# Mutating a minibinder against ribonuclease VapC

The target was ribonuclease VapC from Rhizobiaceae, possibly a single domain of the protein. VapC proteins are the RNA-cleaving toxins of bacterial toxin–antitoxin systems. The site was a largely helical surface with adjoining loops, mixing hydrophobic and charged side chains.

Target sequence: MIILDTNVVSEPLRKMPSERVLAWLDAQPAEALYLTTITAAEILSGMAIMPDGRRKDTLREALEHLLSTVFRGRILPFDMQAAREFAVISQKAREKGAGVGLADAQIAAIAVATGFSVATRDVTPFTASGLHVINPWTA

The starting design was an 80-residue minibinder that met this surface with three helices and a long loop.

Starting sequence: QEELIRNSVLLQIPLYLPELLERKAEEADGNEVDGGGDYELFESDPNISNAEWFRQMAEHFKSLFEEFFERQIRRAREAQ

Predicted complex (target, then binder):
Amino acid sequence: MIILDTNVVSEPLRKMPSERVLAWLDAQPAEALYLTTITAAEILSGMAIMPDGRRKDTLREALEHLLSTVFRGRILPFDMQAAREFAVISQKAREKGAGVGLADAQIAAIAVATGFSVATRDVTPFTASGLHVINPWTA
Amino acid sequence: QEELIRNSVLLQIPLYLPELLERKAEEADGNEVDGGGDYELFESDPNISNAEWFRQMAEHFKSLFEEFFERQIRRAREAQ
Repeated sequence: MIILDTNVVSEPLRKMPSERVLAWLDAQPAEALYLTTITAAEILSGMAIMPDGRRKDTLREALEHLLSTVFRGRILPFDMQAAREFAVISQKAREKGAGVGLADAQIAAIAVATGFSVATRDVTPFTASGLHVINPWTA
Repeated sequence: QEELIRNSVLLQIPLYLPELLERKAEEADGNEVDGGGDYELFESDPNISNAEWFRQMAEHFKSLFEEFFERQIRRAREAQ
């Protein structure tokens, strides 16, 4: 079971997607691919920079529809088990003086709590947590 | 075809977007134009109506689905 970060799940929608990432996604059973509510929030909030209007509202509606259909039942929540893991991850980062982004630490916490792997373009925030991390751009 | 779609996130992502966007184009005021910009996944062209922009986006996702579908067919042939 593999958690996709925002960059991986959005790659197929880019103007010129990486063929290597597309091939990696093709090789995975759809049922093995998960998101988090952290990633869902990043996707939906990414629309905030658009001017208010019908285009913005429609794209937000489209993204919500995509999340509720393609990943139905496969969006992992940030729950109490993840919160406990987040506390451990945050303490270790503070002890090392390392800056870990809030969203990355939350996704890492969900991954540790579930035992799932993480697919991401930037592996550095996740390798410190002992996770199995996949970079689809180099895999 | 139904089994290919069920097993592929790549096919599922663009699958339902064209119908939504075409419906929004039909509902749009023909002269309404939103602000423009270049955003990571798309470009909002301020020189065309909202209706035309929605139609262009729908066509984009139809093309994307066709491209991903051809990729799946090619992979299935290679597996034989």

All structures and changes in binding were predicted by computer, and none was checked experimentally. Each step made one mutation in the parent, meaning the best design up to that point.

## Tryptophan 53 to tyrosine

Changing tryptophan 53 to tyrosine likely made a poorer binder than the parent. In the binder's third helix, Trp53 had rested against target Arg55 and Leu59. Tyrosine reached only Arg55, and contacts along the binder's loop shifted. The smaller, more polar ring may have filled this space less well.

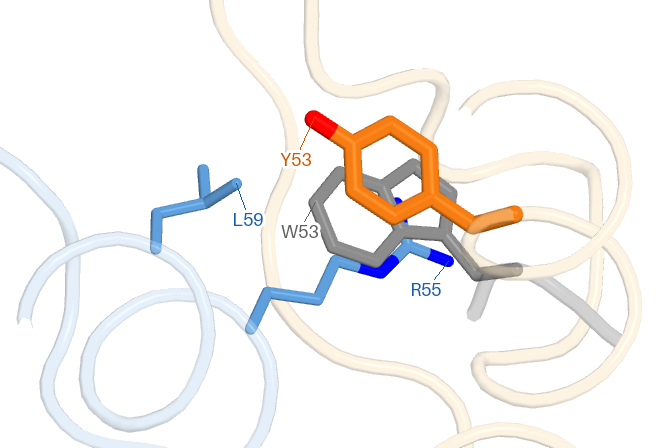
Tryptophan 53 to tyrosine near target Arg55 and Leu59, with the old side chain gray, the new one orange and target residues blue. Here and below, any dashes link polar atoms that lie close in one sampled model; the text follows the consensus of the predictions, so the two can differ.

## Phenylalanine 54 to methionine

Against the parent, phenylalanine 54 to methionine was predicted to be much worse. Phe54, also in the third helix, had lain against target Arg54, Arg55 and Thr58. The mutant could not be placed reliably, so its contacts were unknown. A rigid ring plausibly suited the arginine side chains better than flexible methionine did.

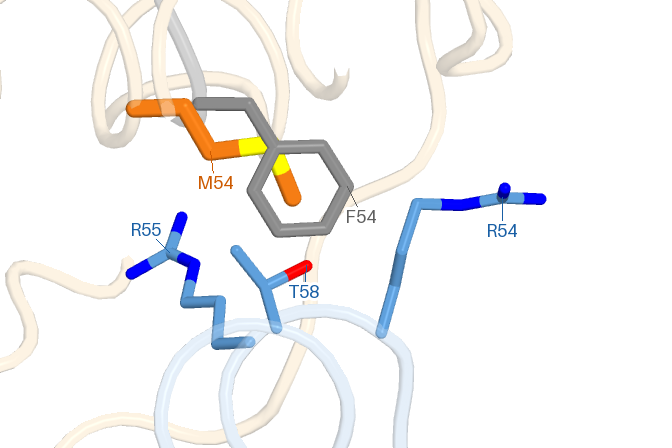
Phenylalanine 54 to methionine, with target Arg54, Arg55 and Thr58.

## Isoleucine 48 to phenylalanine

For isoleucine 48 to phenylalanine, the prediction was severely impaired binding. Ile48, in the binder's loop, had hydrogen-bonded to target Arg55 through its backbone. No trustworthy arrangement emerged for the mutant. Phenylalanine has the same backbone groups, so its bulk may have disturbed the loop that positioned them.

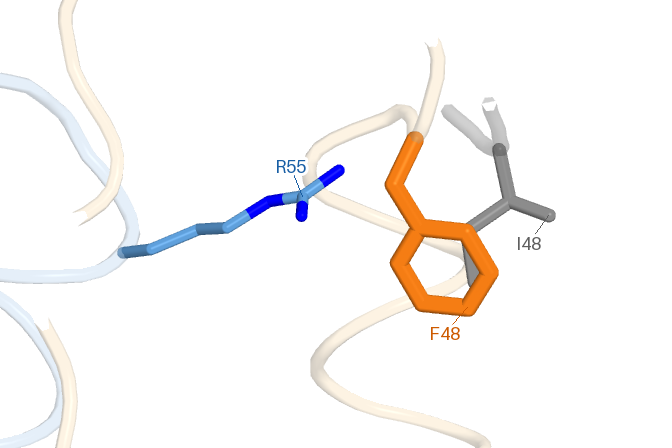
Isoleucine 48 to phenylalanine, laid onto the parent's pose, with target Arg55.

## Serine 44 to alanine

Following serine 44 to alanine, the binder was expected to bind more weakly. Ser44, in the same loop, had formed a hydrogen bond with target Arg55, whereas alanine made no lasting contact. Removing the hydroxyl probably cost the arginine a useful partner.

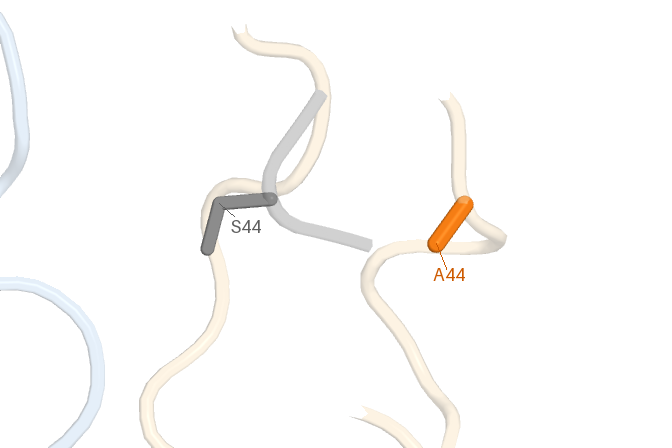
Serine 44 to alanine, with the parent laid onto the new pose and no target residue near enough to draw.

## Leucine 10 to lysine

With leucine 10 to lysine, predicted binding deteriorated sharply. Leu10, in the binder's second helix, had nestled against target Pro12, Leu22 and Leu25. The mutant's position on the target was uncertain. Burying a charge among hydrophobic groups is costly, which was the likely difficulty here.

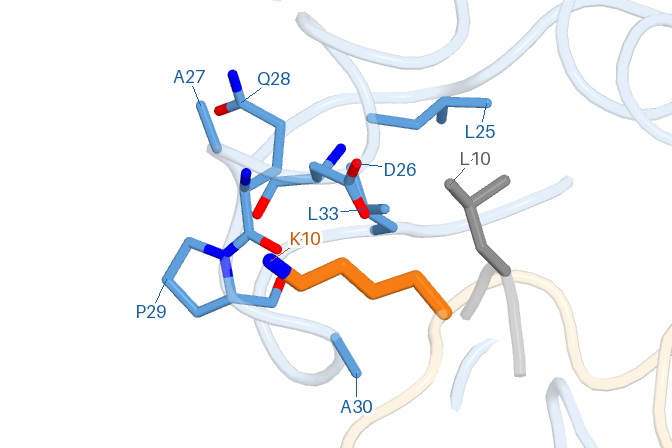
Leucine 10 to lysine, laid onto the parent's pose, with target residues including Leu25, Asp26, Ala30 and Leu33.

## Aspartate 34 to arginine

Changing aspartate 34 to arginine likely gave a far poorer binder. From the binder's loop, Asp34 had touched target Gly53 and Arg55 and hydrogen-bonded to the backbone of Arg54 and Arg55. The mutant yielded no dependable complex. A short carboxylate is well suited to backbone NH groups, whereas arginine would probably lose those bonds and repel the basic residues nearby.

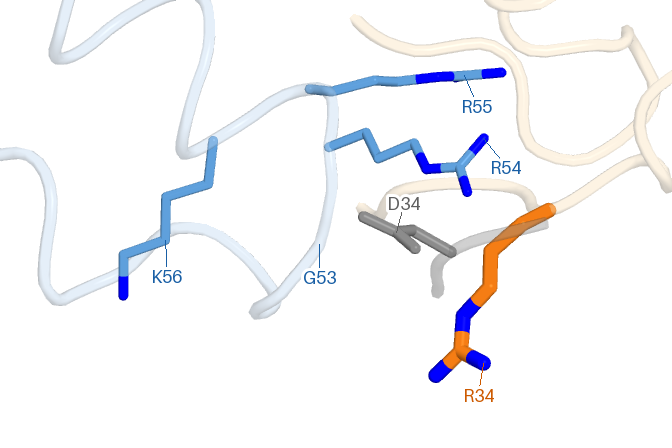
Aspartate 34 to arginine, with target Gly53, Arg54, Arg55 and Lys56.

## Glutamate 43 to asparagine

Relative to the parent, glutamate 43 to asparagine came out worse in the prediction. Glu43, in the binder's loop, had only grazed target Lys15, and asparagine made fuller contact with it. Elsewhere, contacts were both gained and lost, with binder Phe42 leaving target Met50. The shorter side chain may have shifted the loop, but the local contact did not explain the decline.

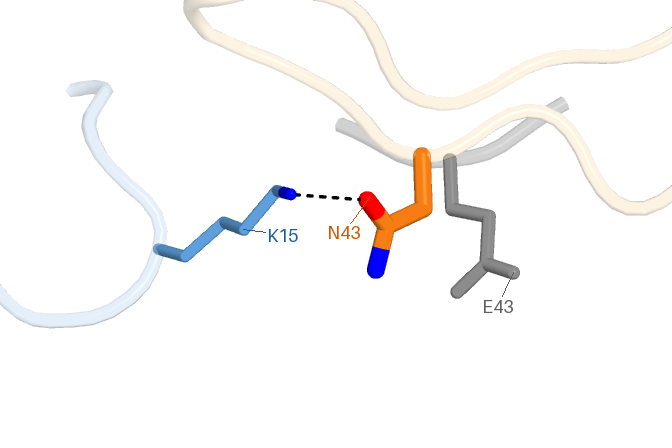
Glutamate 43 to asparagine, with target Lys15.

## Isoleucine 13 to threonine

The computed result for isoleucine 13 to threonine was greatly impaired binding. Ile13, in the binder's second helix, had sat against target Leu13 and Leu66, and threonine retained only Leu66. Although similarly branched, threonine is smaller and carries a hydroxyl, which probably matched this hydrophobic patch poorly.

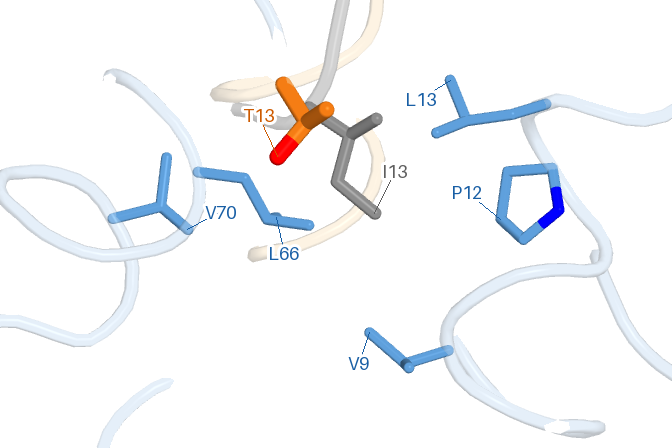
Isoleucine 13 to threonine, with target Val9, Pro12, Leu13, Leu66 and Val70.

## Valine 9 to alanine

After valine 9 to alanine, the binder was predicted to bind much more weakly. Val9, early in the second helix, had fitted against target Ala30 and Leu33. Alanine merely brushed these and Val70, and the backbone hydrogen bond between binder Asn7 and target Ala30 disappeared. Trimming the side chain seemed to loosen this end of the interface.

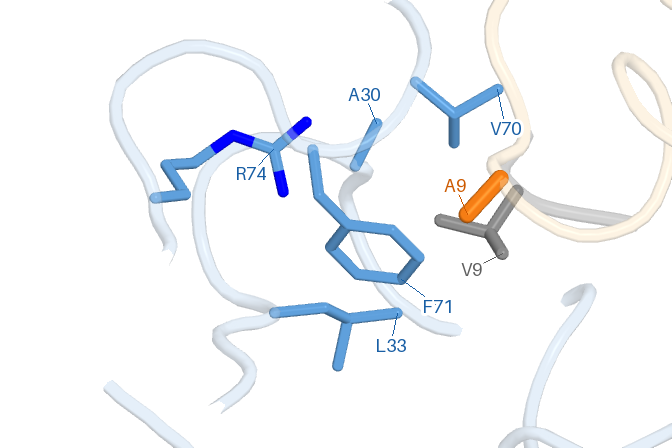
Valine 9 to alanine, with target Ala30, Leu33, Val70, Phe71 and Arg74.

## Proline 46 to tyrosine

Modelled binding declined with proline 46 to tyrosine. Pro46 had made only glancing contact with target Arg55, and tyrosine found no consistent partner. In the same binder loop, Leu41 lost target Arg14 and Phe42 lost target Met50. Proline restricts the backbone, so it may have served mainly to shape the loop.

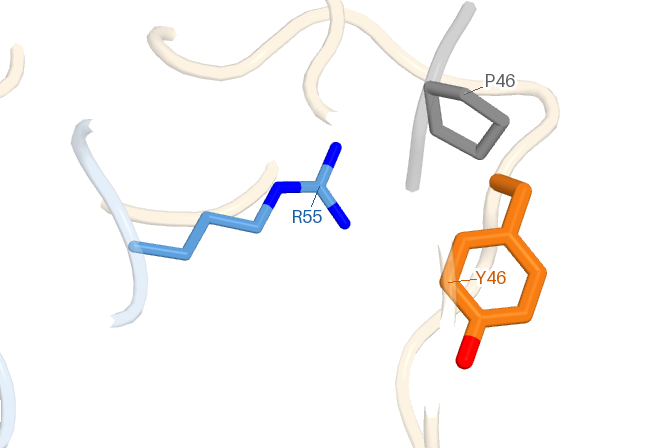
Proline 46 to tyrosine, with target Arg55.

## Glutamate 43 to glutamine

Changing glutamate 43 to glutamine likely left the binder on par with the parent, which was retained. Like glutamate, glutamine just skimmed target Lys15. Both glutamine and asparagine removed the charge, but only asparagine shortened the side chain, suggesting that length mattered more than charge at this loop position.

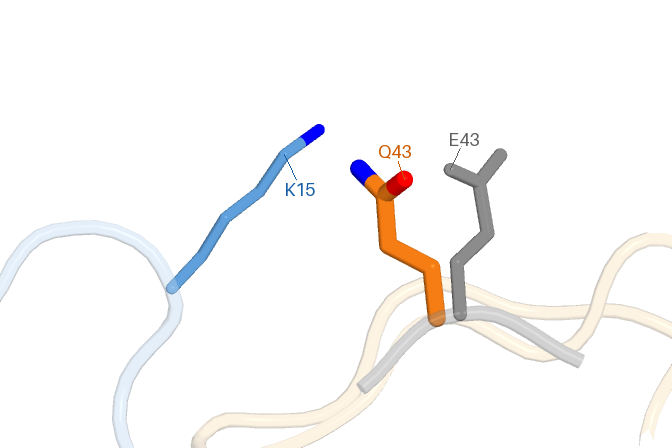
Glutamate 43 to glutamine, with target Lys15.

## Glutamate 32 to alanine

Glutamate 32 to alanine was predicted to be about equivalent to the parent and was not kept. Glu32, in the binder's loop, had leaned on target Arg54 and formed a salt bridge with it, while alanine had no persistent contact. The bridge apparently contributed little, as often happens when water competes for both charges.

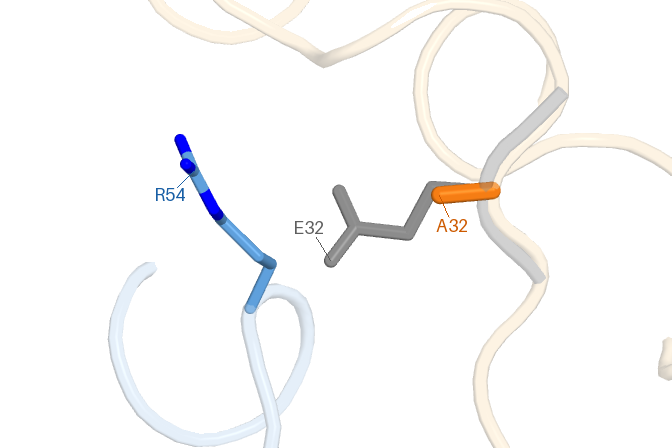
Glutamate 32 to alanine, with target Arg54.

## Arginine 71 to asparagine

For arginine 71 to asparagine, the calculation indicated heavily impaired binding. From the binder's third helix, Arg71 had formed salt bridges with target Glu19 and Asp26. Asparagine, short and neutral, did not engage the target. Losing the positive charge may also have left binder Glu67 less well compensated beside the similarly charged target Glu19.

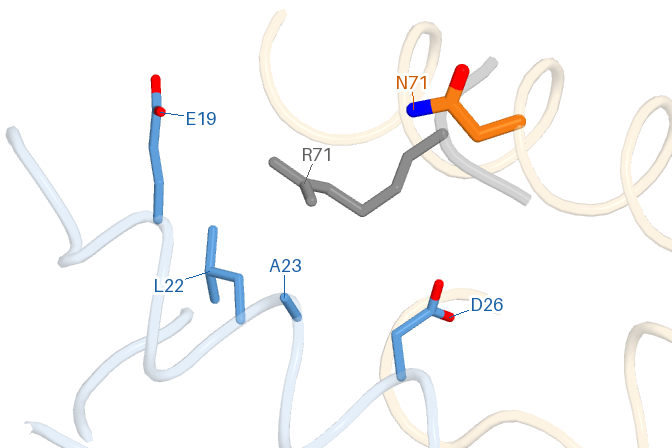
Arginine 71 to asparagine, with target Glu19, Leu22, Ala23 and Asp26.

## Lysine 24 to tyrosine

Following lysine 24 to tyrosine, the binder was expected to bind far more weakly. Lys24, in the second helix, had touched target Thr58 and formed a salt bridge with target Glu61. Tyrosine kept the Thr58 contact but offered Glu61 only a hydrogen bond, probably a poor substitute for charge pairing. Binder Glu32 also lost target Arg54, though the alanine result suggested that this mattered little.

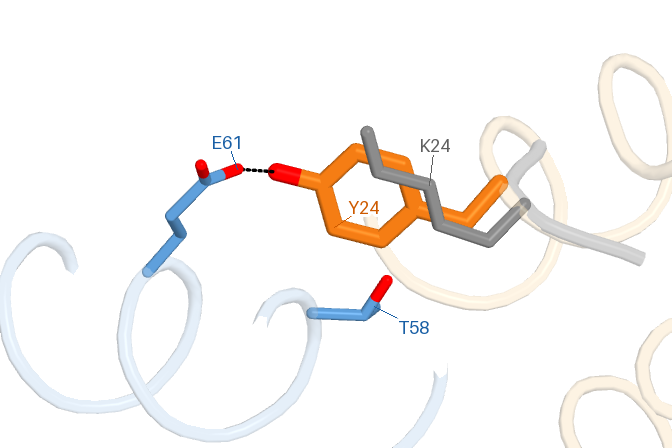
Lysine 24 to tyrosine, with target Thr58 and Glu61.

## Leucine 64 to methionine

With leucine 64 to methionine, predicted binding improved, and this mutant replaced the starting design as the parent. Leu64, in the binder's third helix, had scarcely reached target Pro12 and Leu13. Methionine settled against Leu13. Its longer, unbranched side chain probably closed a small gap while keeping the contact hydrophobic.

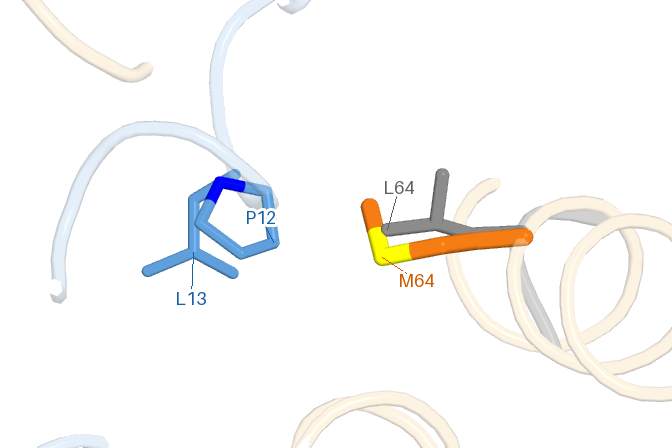
Leucine 64 to methionine, with target Pro12 and Leu13.

## Proline 14 to leucine

Changing proline 14 to leucine likely made a better binder than the Met64 parent, and it was kept. Neither side chain at this second-helix position made sustained contact with the target, but the neighbours rearranged. Binder Ser8 gained a hydrogen bond to target Asp26, binder Val9 reached target Phe71, and binder Leu17 moved from target Ala62 to Leu13. Meanwhile, binder Leu10 left target Leu25 and binder Ile13 left target Leu13. Proline cannot donate a helical backbone hydrogen bond, so leucine may have helped indirectly by allowing a more regular helix.

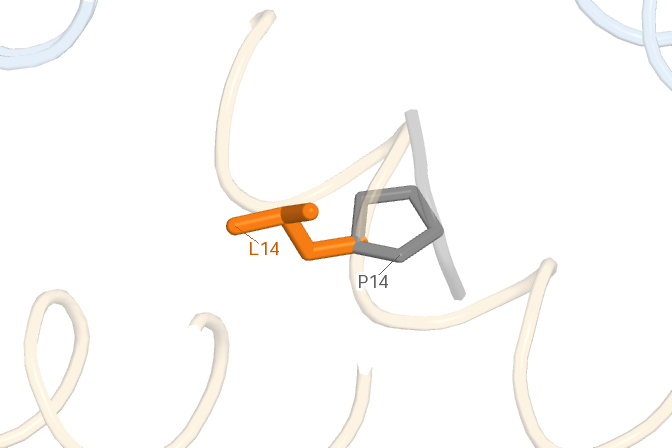
Proline 14 to leucine, with no target residue near enough to draw.

## The final design

The best design carried leucine 64 to methionine and proline 14 to leucine. It was predicted to bind far better than the starting design, and its interface was modelled with confidence.

Final sequence: QEELIRNSVLLQILLYLPELLERKAEEADGNEVDGGGDYELFESDPNISNAEWFRQMAEHFKSMFEEFFERQIRRAREAQ

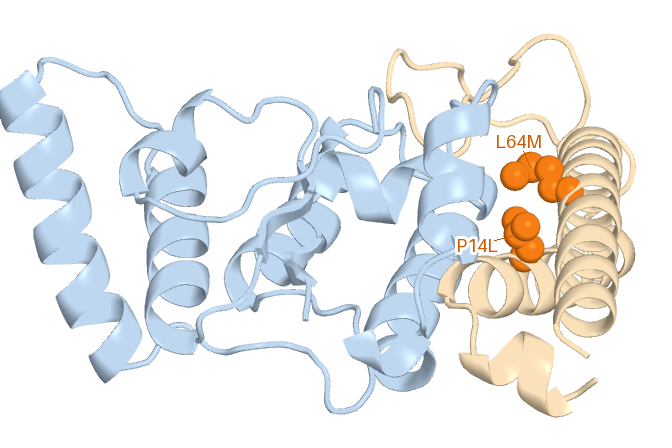
The final complex, with the target pale blue, the binder pale orange and the mutated side chains Leu14 and Met64 as orange spheres.

## What the target wanted from a binder

The predictions favored well-fitted hydrophobic side chains at binder positions 9, 10 and 13, facing the surface that included target Pro12, Leu22, Leu33 and Leu66. Methionine was preferred to leucine at position 64, and leucine to proline within the helix at position 14.

Around target Arg55, they favored the short acid of binder Asp34, the hydroxyl of Ser44 and the rings of Trp53 and Phe54, with Pro46 and Ile48 retained in the loop. The target's acidic residues called for positive partners, with binder Lys24 facing Glu61 and binder Arg71 facing Glu19. Charge appeared dispensable at binder positions 32 and 43, although position 43 preferred the longer side chains.

The changes to avoid, by these predictions, were shrinking the hydrophobic anchors or making them polar, putting aromatic rings at loop positions 46 or 48, removing the hydroxyl at 44, reversing the charge at 34, and neutralizing 24 or 71.